# Design review: a nanobody against a DUF4326 domain-containing protein

The target, a DUF4326 domain-containing protein from Phaeodactylibacter sp.: MPKRIHRKTRYTKLPEGAVLVTRGSRWGNPFRLVEHGGEYTREESIRLYREYIIKKIREEPERYDLSLLRGKDLACSCKLEELCHGDVLLELANGPAFA

The starting binder, a 126-residue nanobody (VHH): DVQLVESGGGLVQAGGSLRLSCAASGFTLSDYSMYWGRQAPGKGREWVSGIYAFSDVTAYASSVKGRFTISRDNAKNTLYLQMNNLKPEDTALYYCVKYSFRRDKYSGPVEFSFYWGQGTQVTVSS

Structure prediction before any mutation:
């Protein structure tokens, strides 16, 4: 079952096939948390990310192709006990695929 | 308790239309991605259409795109599939499906699952 991976540092070795969804990737969350110098609570950031990424998938389907994430562990800097944009990506990527 | 009750199936001539309904109870329909699936005789299940949680963004299998329209009525907690220009190959048992995605803050693992209704039969004669 696909899961989130907490990447403690940039030196942490990831399992084979895991995908980085950190801020530097196309999957990054642009809605920065207050604790990281942004203006959003975690709940607000995740809500905004969901709207944002669904729009990206619709508008740029080749760049934001969920098949690239389907069935894969997703790595980010968030602790596993915290909700993050990686949870949104797990939800969307592992839902139904249409032929 | 989660319940999905499909209705609106029946026998229809090729070229005709049907509107399927799925009455949902035990949860708020718009909080979940919802789908229509179908199973033709002697074949596996396939995904037909979906509508994403907290949005009006929809998706369709290529075989039905332009002919079928998924929608929901949040006030009635009901999902719909409008099926136009029906073809014999659309003959199938049609299912309303709830996609559950859940992550427990304290445990960290994710759960996702599909809850399927009992289905409503659509038969398209030539």
């Amino acid at each position: 079952m696909p899961k989130r991976i907490h990447r403690k540092t940039r030196y942490t070795k990831l399992p084979e096939g895991a995908v980085l969804v950190t801020r530097g990737s196309r999957w990054g969350n642009p809605f920065r948390l207050v604790e990281h110098g942004g203006e959003y609570t975690r709940e607000e950031s995740i809500r905004l990310y969901r709207e944002y990424i669904i729009k990206k998938i619709r508008e740029e389907p080749e760049r934001y192709d969920l098949s690239l994430l389907r069935g894969k562990d997703l790595a980010c800097s968030c602790k596993l006990e915290e909700l993050c944009h990686g949870d949104v990506l797990l939800e969307l990527a592992n839902g139904p695929a249409f032929a | 308790d989660v319940q999905l009750v499909e209705s609106g199936g029946g026998l229809v001539q090729a070229g005709g239309s049907l509107r399927l309904s799925c009455a949902a109870s035990g949860f708020t329909l718009s909080d979940y991605s919802m789908y229509w699936g179908r199973q033709a005789p002697g074949k596996g299940r396939e995904w037909v259409s979906g509508i994403y949680a907290f949005s009006d963004v929809t998706a369709y299998a290529s075989s039905v795109k332009g002919r079928f329209t998924i929608s929901r009525d949040n006030a009635k907690n009901t999902l719909y599939l409008q099926m136009n220009n029906l073809k014999p190959e659309d003959t199938a048992l049609y299912y309303c499906v709830k996609y559950s995605f859940r992550r427990d803050k304290y445990s960290g693992p994710v759960e996702f699952s599909f809850y399927w209704g009992q289905g409503t039969q659509v038969t398209v004669s030539s």

Every structure and every effect on binding described here was computed, not measured. Residues are numbered sequentially along each chain, not by an antibody scheme.

The site took in both ends of the target chain, the helices carrying Ile54 and Asp87 to Asn94, and the loop around Leu80. At the start, binder Tyr35 and Trp47 lay against Pro96 and Phe98 in the target's tail, while Tyr52 and Val57 of the binder's CDR2 loop met target Ile54. The long CDR3 loop reached the target's Asp87 helix, Leu80 loop and N-terminus. Each round modified the incumbent, the best design so far, and was compared with it.

## Round 1: Leu29→Ile/Phe112→Tyr

What Leu29→Ile/Phe112→Tyr did to predicted binding was leave it about as it was. Binder position 29, in CDR1, had no lasting contact with either side chain. In CDR3, Tyr112 lay against target Met1, Pro2 and Asn94 as phenylalanine had, and added a hydrogen bond to the Pro2 backbone. Elsewhere, binder Arg103 stopped packing against target Asp87. The added bond brought no evident net gain, and the starting design remained the incumbent.

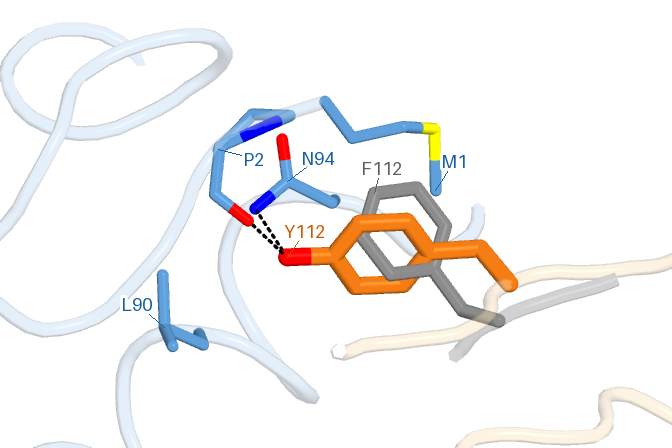
Phe112→Tyr, with the old side chain in gray, the new one in orange, and target Met1, Pro2, Leu90 and Asn94 in blue. Here and below, any dashes link polar atoms that lie close in one sampled model; a bond that most other predictions lack is treated as absent in the text.

## Round 2: Ser33→Leu/Val57→Tyr/Phe101→Leu/Arg103→Ile

Binding was predicted for Ser33→Leu/Val57→Tyr/Phe101→Leu/Arg103→Ile, which hurt it badly. The variant could not be placed reliably, so only the old contacts were informative. Binder Arg103 had formed a salt bridge with target Asp87 and hydrogen bonds to the backbone of Leu80 and Glu82, which an isoleucine side chain cannot do. Binder Phe101 had covered target Leu90 and Glu91, Val57 had rested on target Ile54, and Ser33 had grazed target Glu91. No single replacement could be blamed, and all were dropped.

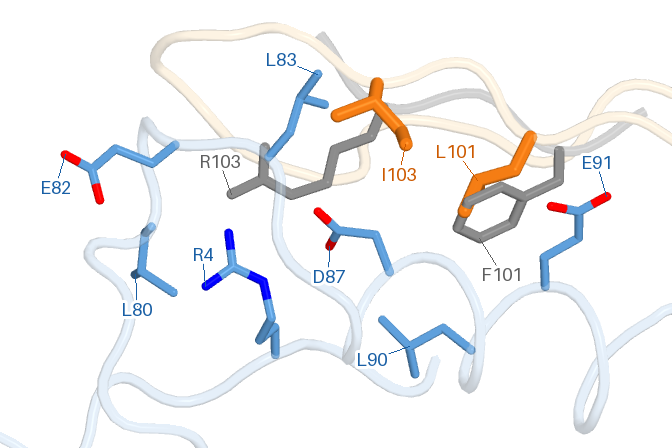
Arg103→Ile and Phe101→Leu, with target residues including Leu80, Glu82, Asp87, Leu90 and Glu91.

## Round 3: Phe101→Arg/Lys105→Gln

Consider Phe101→Arg/Lys105→Gln. It greatly weakened modelled binding and was discarded. Again no trustworthy arrangement of the complex emerged. Binder Lys105 had only brushed target Glu81, so suspicion fell more on exchanging the Phe101 ring for a charged group beside the target's hydrophobic Leu90, although the replacements were not tested apart.

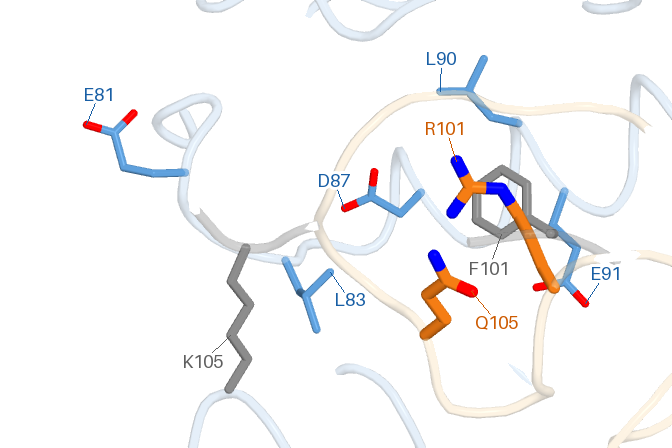
Phe101→Arg/Lys105→Gln, with the variant laid onto the earlier design's pose beside target Glu81, Leu83, Asp87, Leu90 and Glu91.

## Round 4: Ser107→Thr

When Ser107→Thr was introduced into the incumbent, predicted binding improved. The serine had made no persistent contact, and the threonine only skimmed target Lys3 and Leu80. The clearer gains were next door: binder Gly108 formed a backbone-to-backbone hydrogen bond with target Arg4, and binder Pro109 settled against target Lys3. Threonine's branched side chain restricts the backbone more than serine's, and may have favored a CDR3 shape that fitted the target's N-terminal strand. The replacement was carried forward.

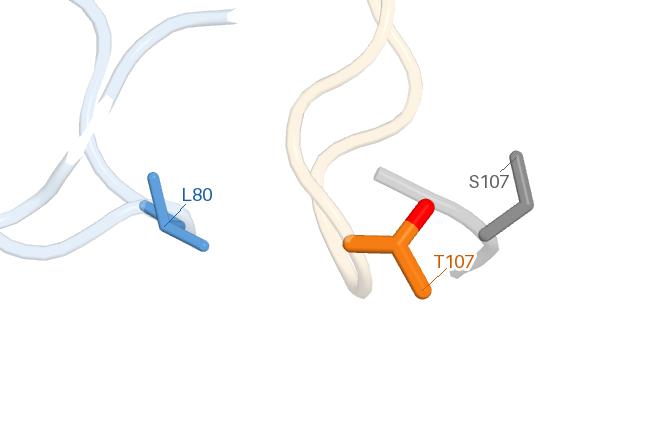
Ser107→Thr near target Leu80, with the old binder laid onto the new pose.

## Round 5: Thr58→Ser

Thr58→Ser left computed binding essentially unchanged. Binder Thr58, in CDR2, had made glancing contact with target Arg58, and the serine made none that lasted. The lost methyl group apparently contributed little, and the incumbent kept threonine.

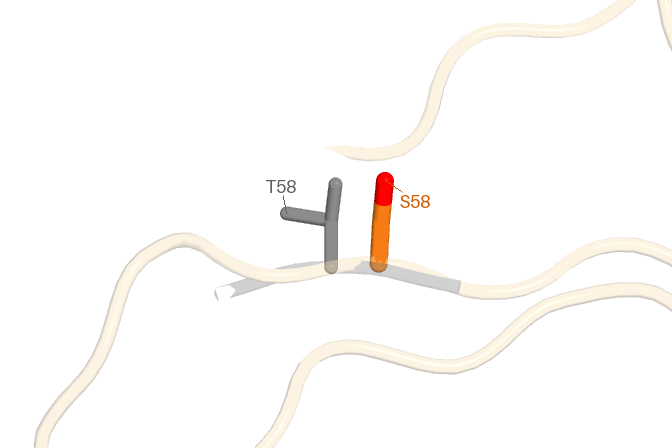
Thr58→Ser, with no target residue close enough to be drawn.

## Round 6: Arg103→Asp/Tyr106→Trp

Binding was modelled for Arg103→Asp/Tyr106→Trp, which hurt it. Binder Asp103 kept none of arginine's contacts with target Arg4, Leu80, Glu82 and Asp87, plausibly because a short acid could neither donate those hydrogen bonds nor pair with Asp87. Binder Tyr106 had scarcely reached target Leu80, whereas tryptophan lay against target Leu83 and Asp87.

Binder Phe54 also gained contact with target Arg50, and binder Phe101 with target Asp87. However, binder Gly108 and Val110 lost their backbone bonds to target Arg4 and Pro2, and binder Pro109 left target Lys3. The new packing apparently did not repay the losses, and neither replacement was kept.

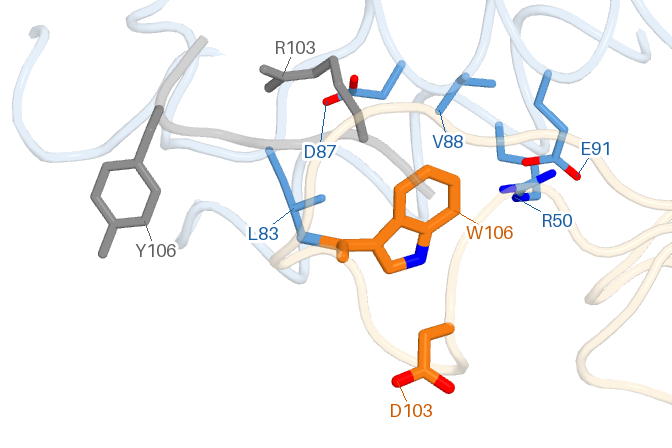
Arg103→Asp/Tyr106→Trp, with the old binder laid onto the new pose near target Arg50, Leu83, Asp87, Val88 and Glu91.

## Round 7: Tyr106→Ile

Next came Tyr106→Ile. It made no appreciable difference to predicted binding. Both side chains only grazed target Leu80, suggesting that the ring was dispensable. Neighboring binder Lys105 gained a backbone hydrogen bond with target Glu81 and contact with target Leu83, but these brought no clear advantage, and the incumbent stood.

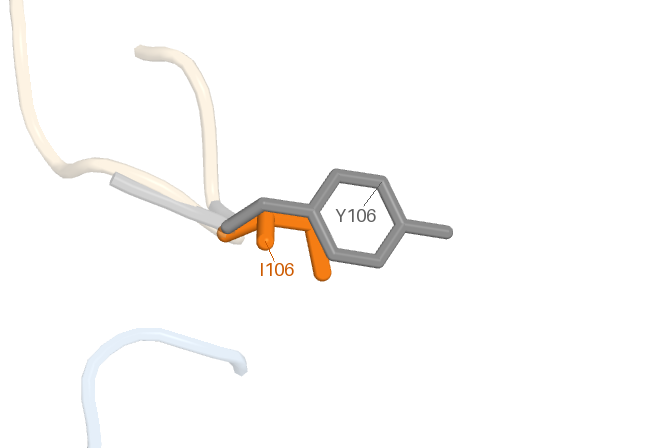
Tyr106→Ile, with no target residue near enough to be shown.

## Round 8: Val57→Ile/Pro109→Glu

When Val57→Ile/Pro109→Glu entered the incumbent, computed binding improved. Binder Ile57, one carbon larger than valine, kept the contact with target Ile54 and extended to Glu51, a helical turn away. Binder Glu109 only brushed target Pro2 and Lys3, where proline had rested against Lys3, and binder Phe112 lost contact with target Met1. Fuller coverage of the helix seemed the likelier explanation, but neither replacement was isolated. Both were carried forward.

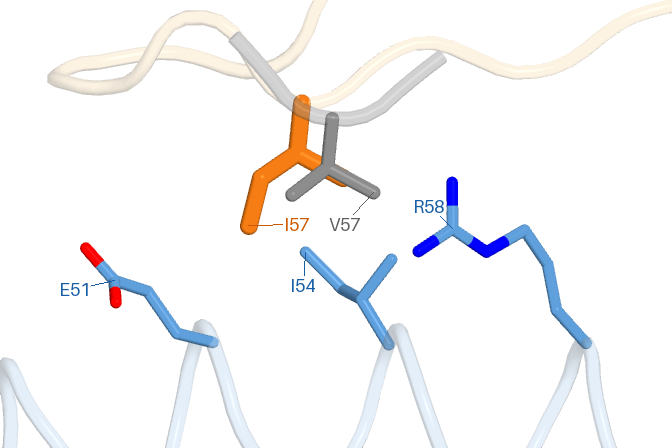
Val57→Ile beside target Glu51, Ile54 and Arg58.

## Round 9: Phe101→Leu/Gly108→Lys

What Phe101→Leu/Gly108→Lys did to predicted binding was weaken it sharply. Binder Leu101 met target Asp87 instead of Leu90 and Glu91, and binder Lys108 lay against target Leu80 without glycine's backbone bond to target Arg4. Binder Val110 lost its bond to target Pro2, and binder Arg103 its packing against target Arg4 and Asp87, although binder Phe112 picked up target Leu90.

Glycine may have allowed a backbone shape that lysine could not adopt, and leucine may have been a poor substitute for the broad ring. Either could have shifted the loop, and both were rejected.

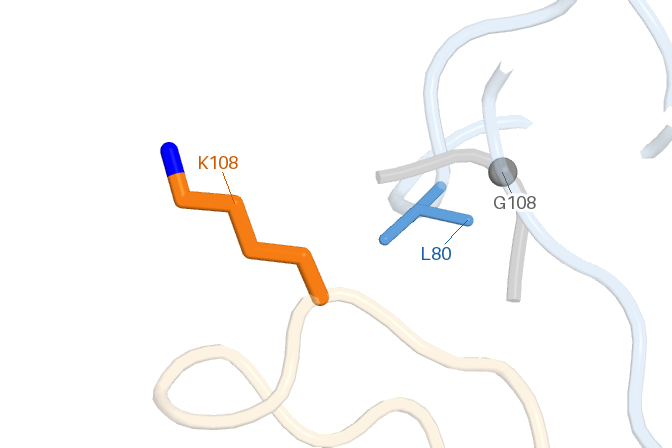
Gly108→Lys near target Leu80, with the old binder laid onto the new pose.

## Round 10: Ser33→Ile/Arg103→Glu/Lys105→Gln/Gly108→Asp

Binding was computed for Ser33→Ile/Arg103→Glu/Lys105→Gln/Gly108→Asp, which hurt it severely. No dependable placement was found. Binder Ser33 and Lys105 had been marginal contacts, but Arg103 had paired with target Asp87, and Gly108 with the backbone of target Arg4. Making CDR3 more negative near target Glu81, Glu82 and Asp87 may have caused repulsion, and losing the glycine may have compounded it. The incumbent was unchanged.

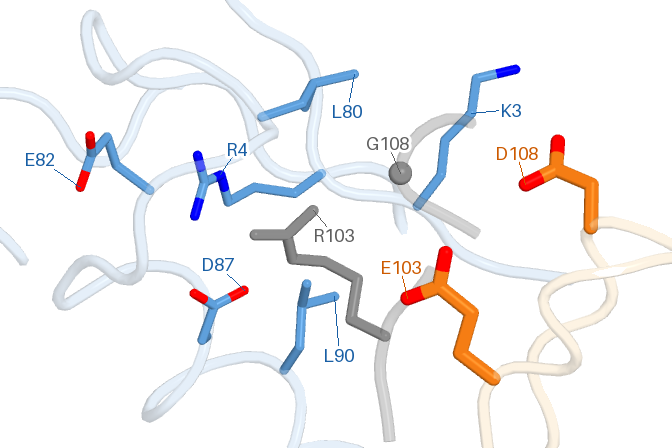
Arg103→Glu and Gly108→Asp, with the variant laid onto the earlier design's pose near target Lys3, Arg4, Leu80, Glu82, Asp87 and Leu90.

## Round 11: Gly50→Asn/Arg103→Lys

Take Gly50→Asn/Arg103→Lys. It weakened predicted binding and was not retained. Binder Lys103 preserved the salt bridge to target Asp87 and the bonds to the Leu80 and Glu82 backbone, though it no longer packed against target Arg4. Binder Gly50 had lightly touched target Phe98, while asparagine made no stable contact.

The target's tail also changed partners. Its Pro96 left binder Trp47, its Phe98 left binder Ala59, and its Ala99 traded a backbone bond with binder Ser62 for one with binder Arg45. Binder Tyr99 gained contact with target Asn94. Asparagine may have crowded the tail, but a cost from the lysine could not be excluded.

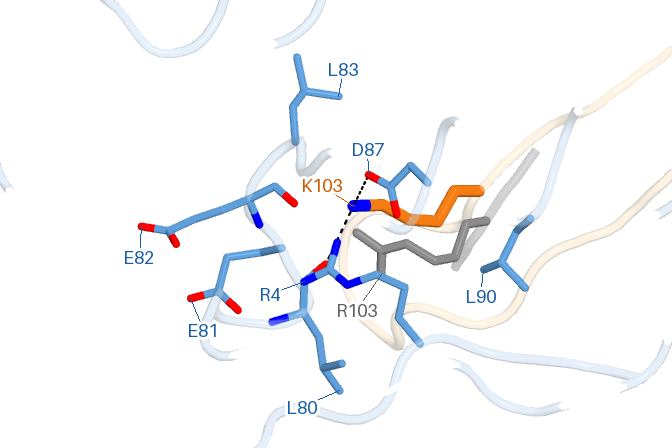
Arg103→Lys among target residues including Arg4, Leu80, Glu82 and Asp87.

## Round 12: Gly50→Lys/Phe101→Ser/Val110→Ile/Phe114→Gln

When Gly50→Lys/Phe101→Ser/Val110→Ile/Phe114→Gln was introduced, modelled binding declined steeply. Binder Ser101 lost target Leu90 and hardly reached Glu91, and binder Gln114 gave up phenylalanine's contacts with target Gly95 and Pro96. Binder Tyr99 lost its hold on target Glu91, and binder Ser62 its backbone pairing with target Ala99.

There were gains too: binder Lys50 lay against target Phe98, and binder Ile110 added target Glu91 to valine's contacts. Removing the aromatic rings probably outweighed these, though the effects could not be separated. The set was discarded.

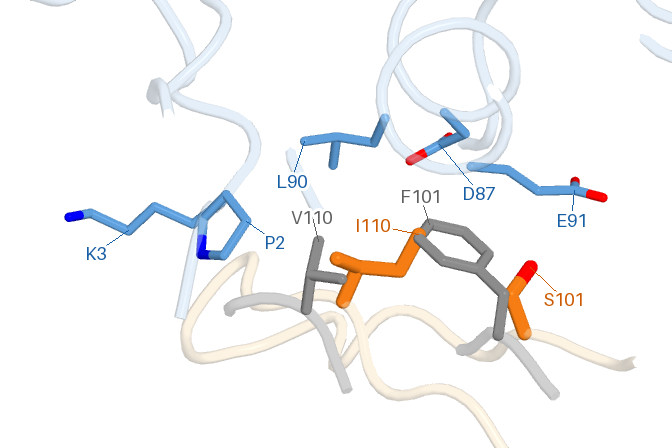
Val110→Ile and Phe101→Ser with target Pro2, Lys3, Asp87, Leu90 and Glu91.

## Round 13: Ala53→Lys/Tyr99→Ser/Arg103→Lys/Lys105→Asp

The predicted effect of Ala53→Lys/Tyr99→Ser/Arg103→Lys/Lys105→Asp was much weaker binding. Binder Tyr99 had both packed against target Glu91 and Gly95 and hydrogen-bonded to their backbone. Serine, with far less reach, did neither, and binder Phe114 also lost target Gly95.

Binder Lys53, replacing a marginal alanine, formed a salt bridge with target Glu91 but pressed against the like-charged target Arg50. Binder Lys103 again kept arginine's polar contacts, and binder Asp105 lay against target Glu81, another acid. The missing tyrosine was a plausible cause, with charge repulsion a possible contributor. Nothing was carried forward.

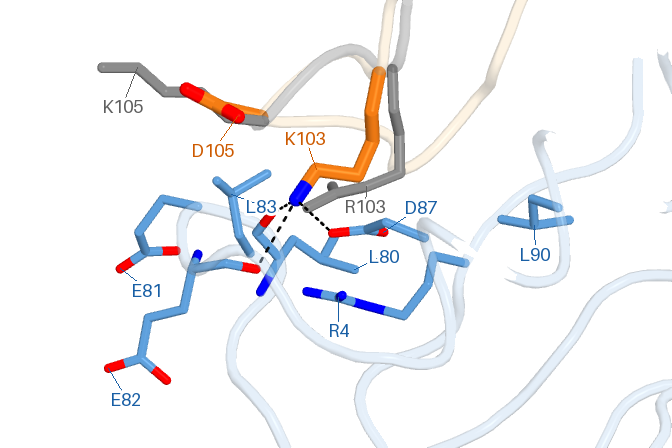
Arg103→Lys and Lys105→Asp with target residues including Arg4, Leu80, Glu81, Glu82 and Asp87.

## Round 14: Phe54→Tyr/Ser55→Val/Arg102→Ser/Asp104→Ser

Binding was predicted for Phe54→Tyr/Ser55→Val/Arg102→Ser/Asp104→Ser, which helped it. None of the old residues had held a consistent contact. Binder Tyr54 now rested against target Arg50, and binder Val55 skimmed target Glu51 and Ile54. The backbone of binder Ala53 gained a hydrogen bond to target Arg50, binder Ile57 reached target Lys55, and binder Phe112 regained target Met1.

Aromatic rings often sit well against arginine, and CDR2 appeared to fit the helix more closely. Binder Ser102 and Ser104 remained unengaged, so contacts could not explain any contribution of theirs. The whole set went into the new incumbent.

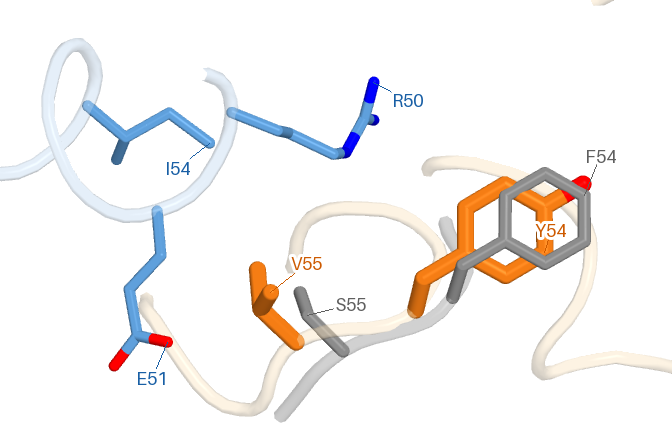
Phe54→Tyr and Ser55→Val beside target Arg50, Glu51 and Ile54.

## Round 15: Ala53→Asn

Consider Ala53→Asn. It left computed binding about level. Alanine had bonded to target Arg50 through its backbone, whereas asparagine hydrogen-bonded to target Arg50 and Glu91. Polar groups give up bonds with water to make such contacts, which may explain the absence of a gain. Alanine stayed.

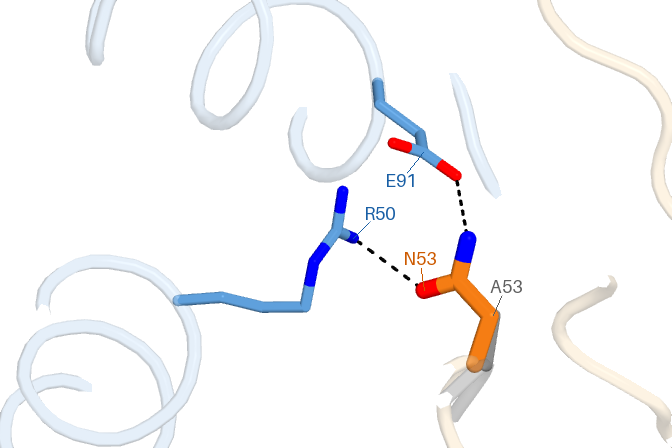
Ala53→Asn with target Arg50 and Glu91.

## Round 16: Leu29→Ile/Lys105→Arg/Tyr106→Lys/Phe112→Tyr

When Leu29→Ile/Lys105→Arg/Tyr106→Lys/Phe112→Tyr was introduced into the incumbent, predicted binding held steady. Binder Arg105 kept lysine's contact with target Glu81, added a bond to its backbone and reached target Leu83. Binder Tyr112 kept target Asn94 but lost Met1. Binder position 29 remained out of contact, and position 106 still only grazed target Leu80. Small gains and losses may have cancelled, and the replacements were not adopted.

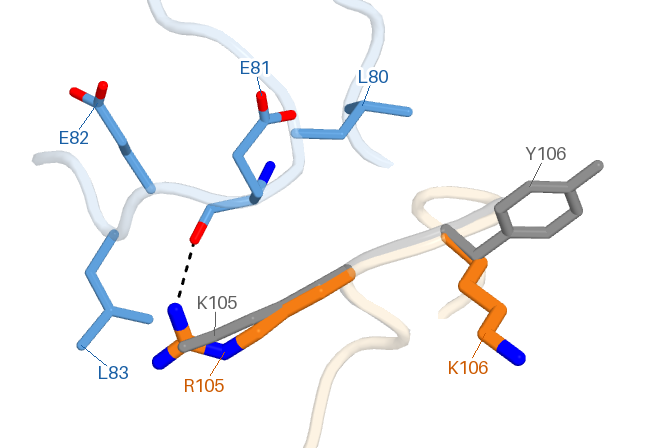
Lys105→Arg and Tyr106→Lys beside target Leu80, Glu81, Glu82 and Leu83.

## The final design

The best design came from round 14 and carried Phe54→Tyr/Ser55→Val/Val57→Ile/Arg102→Ser/Asp104→Ser/Ser107→Thr/Pro109→Glu. Its predicted binding was far better than the starting design's, and its interface was modelled with confidence.

Its sequence: DVQLVESGGGLVQAGGSLRLSCAASGFTLSDYSMYWGRQAPGKGREWVSGIYAYVDITAYASSVKGRFTISRDNAKNTLYLQMNNLKPEDTALYYCVKYSFSRSKYTGEVEFSFYWGQGTQVTVSS

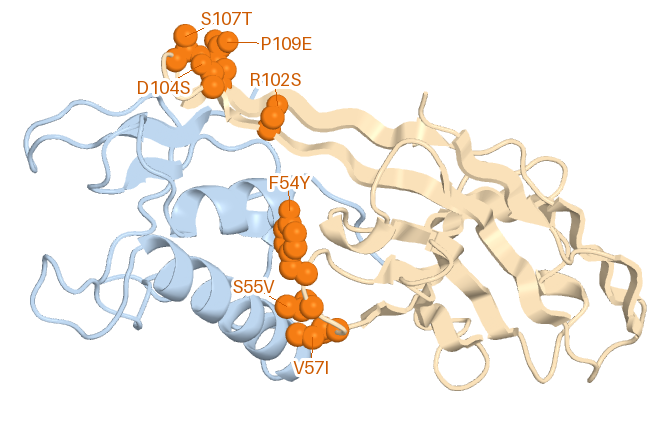
The whole final complex, with the target in pale blue, the binder in pale orange and the side chains that differ from the start as orange spheres.

## What this target wants from a binder

The predictions favored aromatic coverage of the target's last helix and tail: binder Phe101 on target Leu90 and Glu91, Tyr99 on target Glu91 and Gly95, and Phe114 on target Gly95 and Pro96. Every variant that removed one of these rings fared far worse, though always alongside other replacements. Binder Tyr35, Trp47, Tyr52, Ala59 and Ser62 also contacted this region but were never varied.

They also favored arginine at binder position 103, long and positive enough to join target Asp87 to the backbone around Leu80. Glycine at 108 and threonine at 107 went with backbone pairing between CDR3 and the target's N-terminus, in which binder Val110 took part. In CDR2, gains accompanied tyrosine at 54 against target Arg50 and branched hydrophobic residues at 55 and 57 near target Ile54.

The predictions argued against acidic or hydrophobic residues at binder position 103, and against enlarging Gly50 or Gly108, again on evidence from combined replacements. Even lysine at 103 appeared only in poorer variants. Conservative changes at binder positions 29, 58 and 112, or isoleucine at 106, made little difference, and an extra hydrogen bond did not reliably improve predicted binding.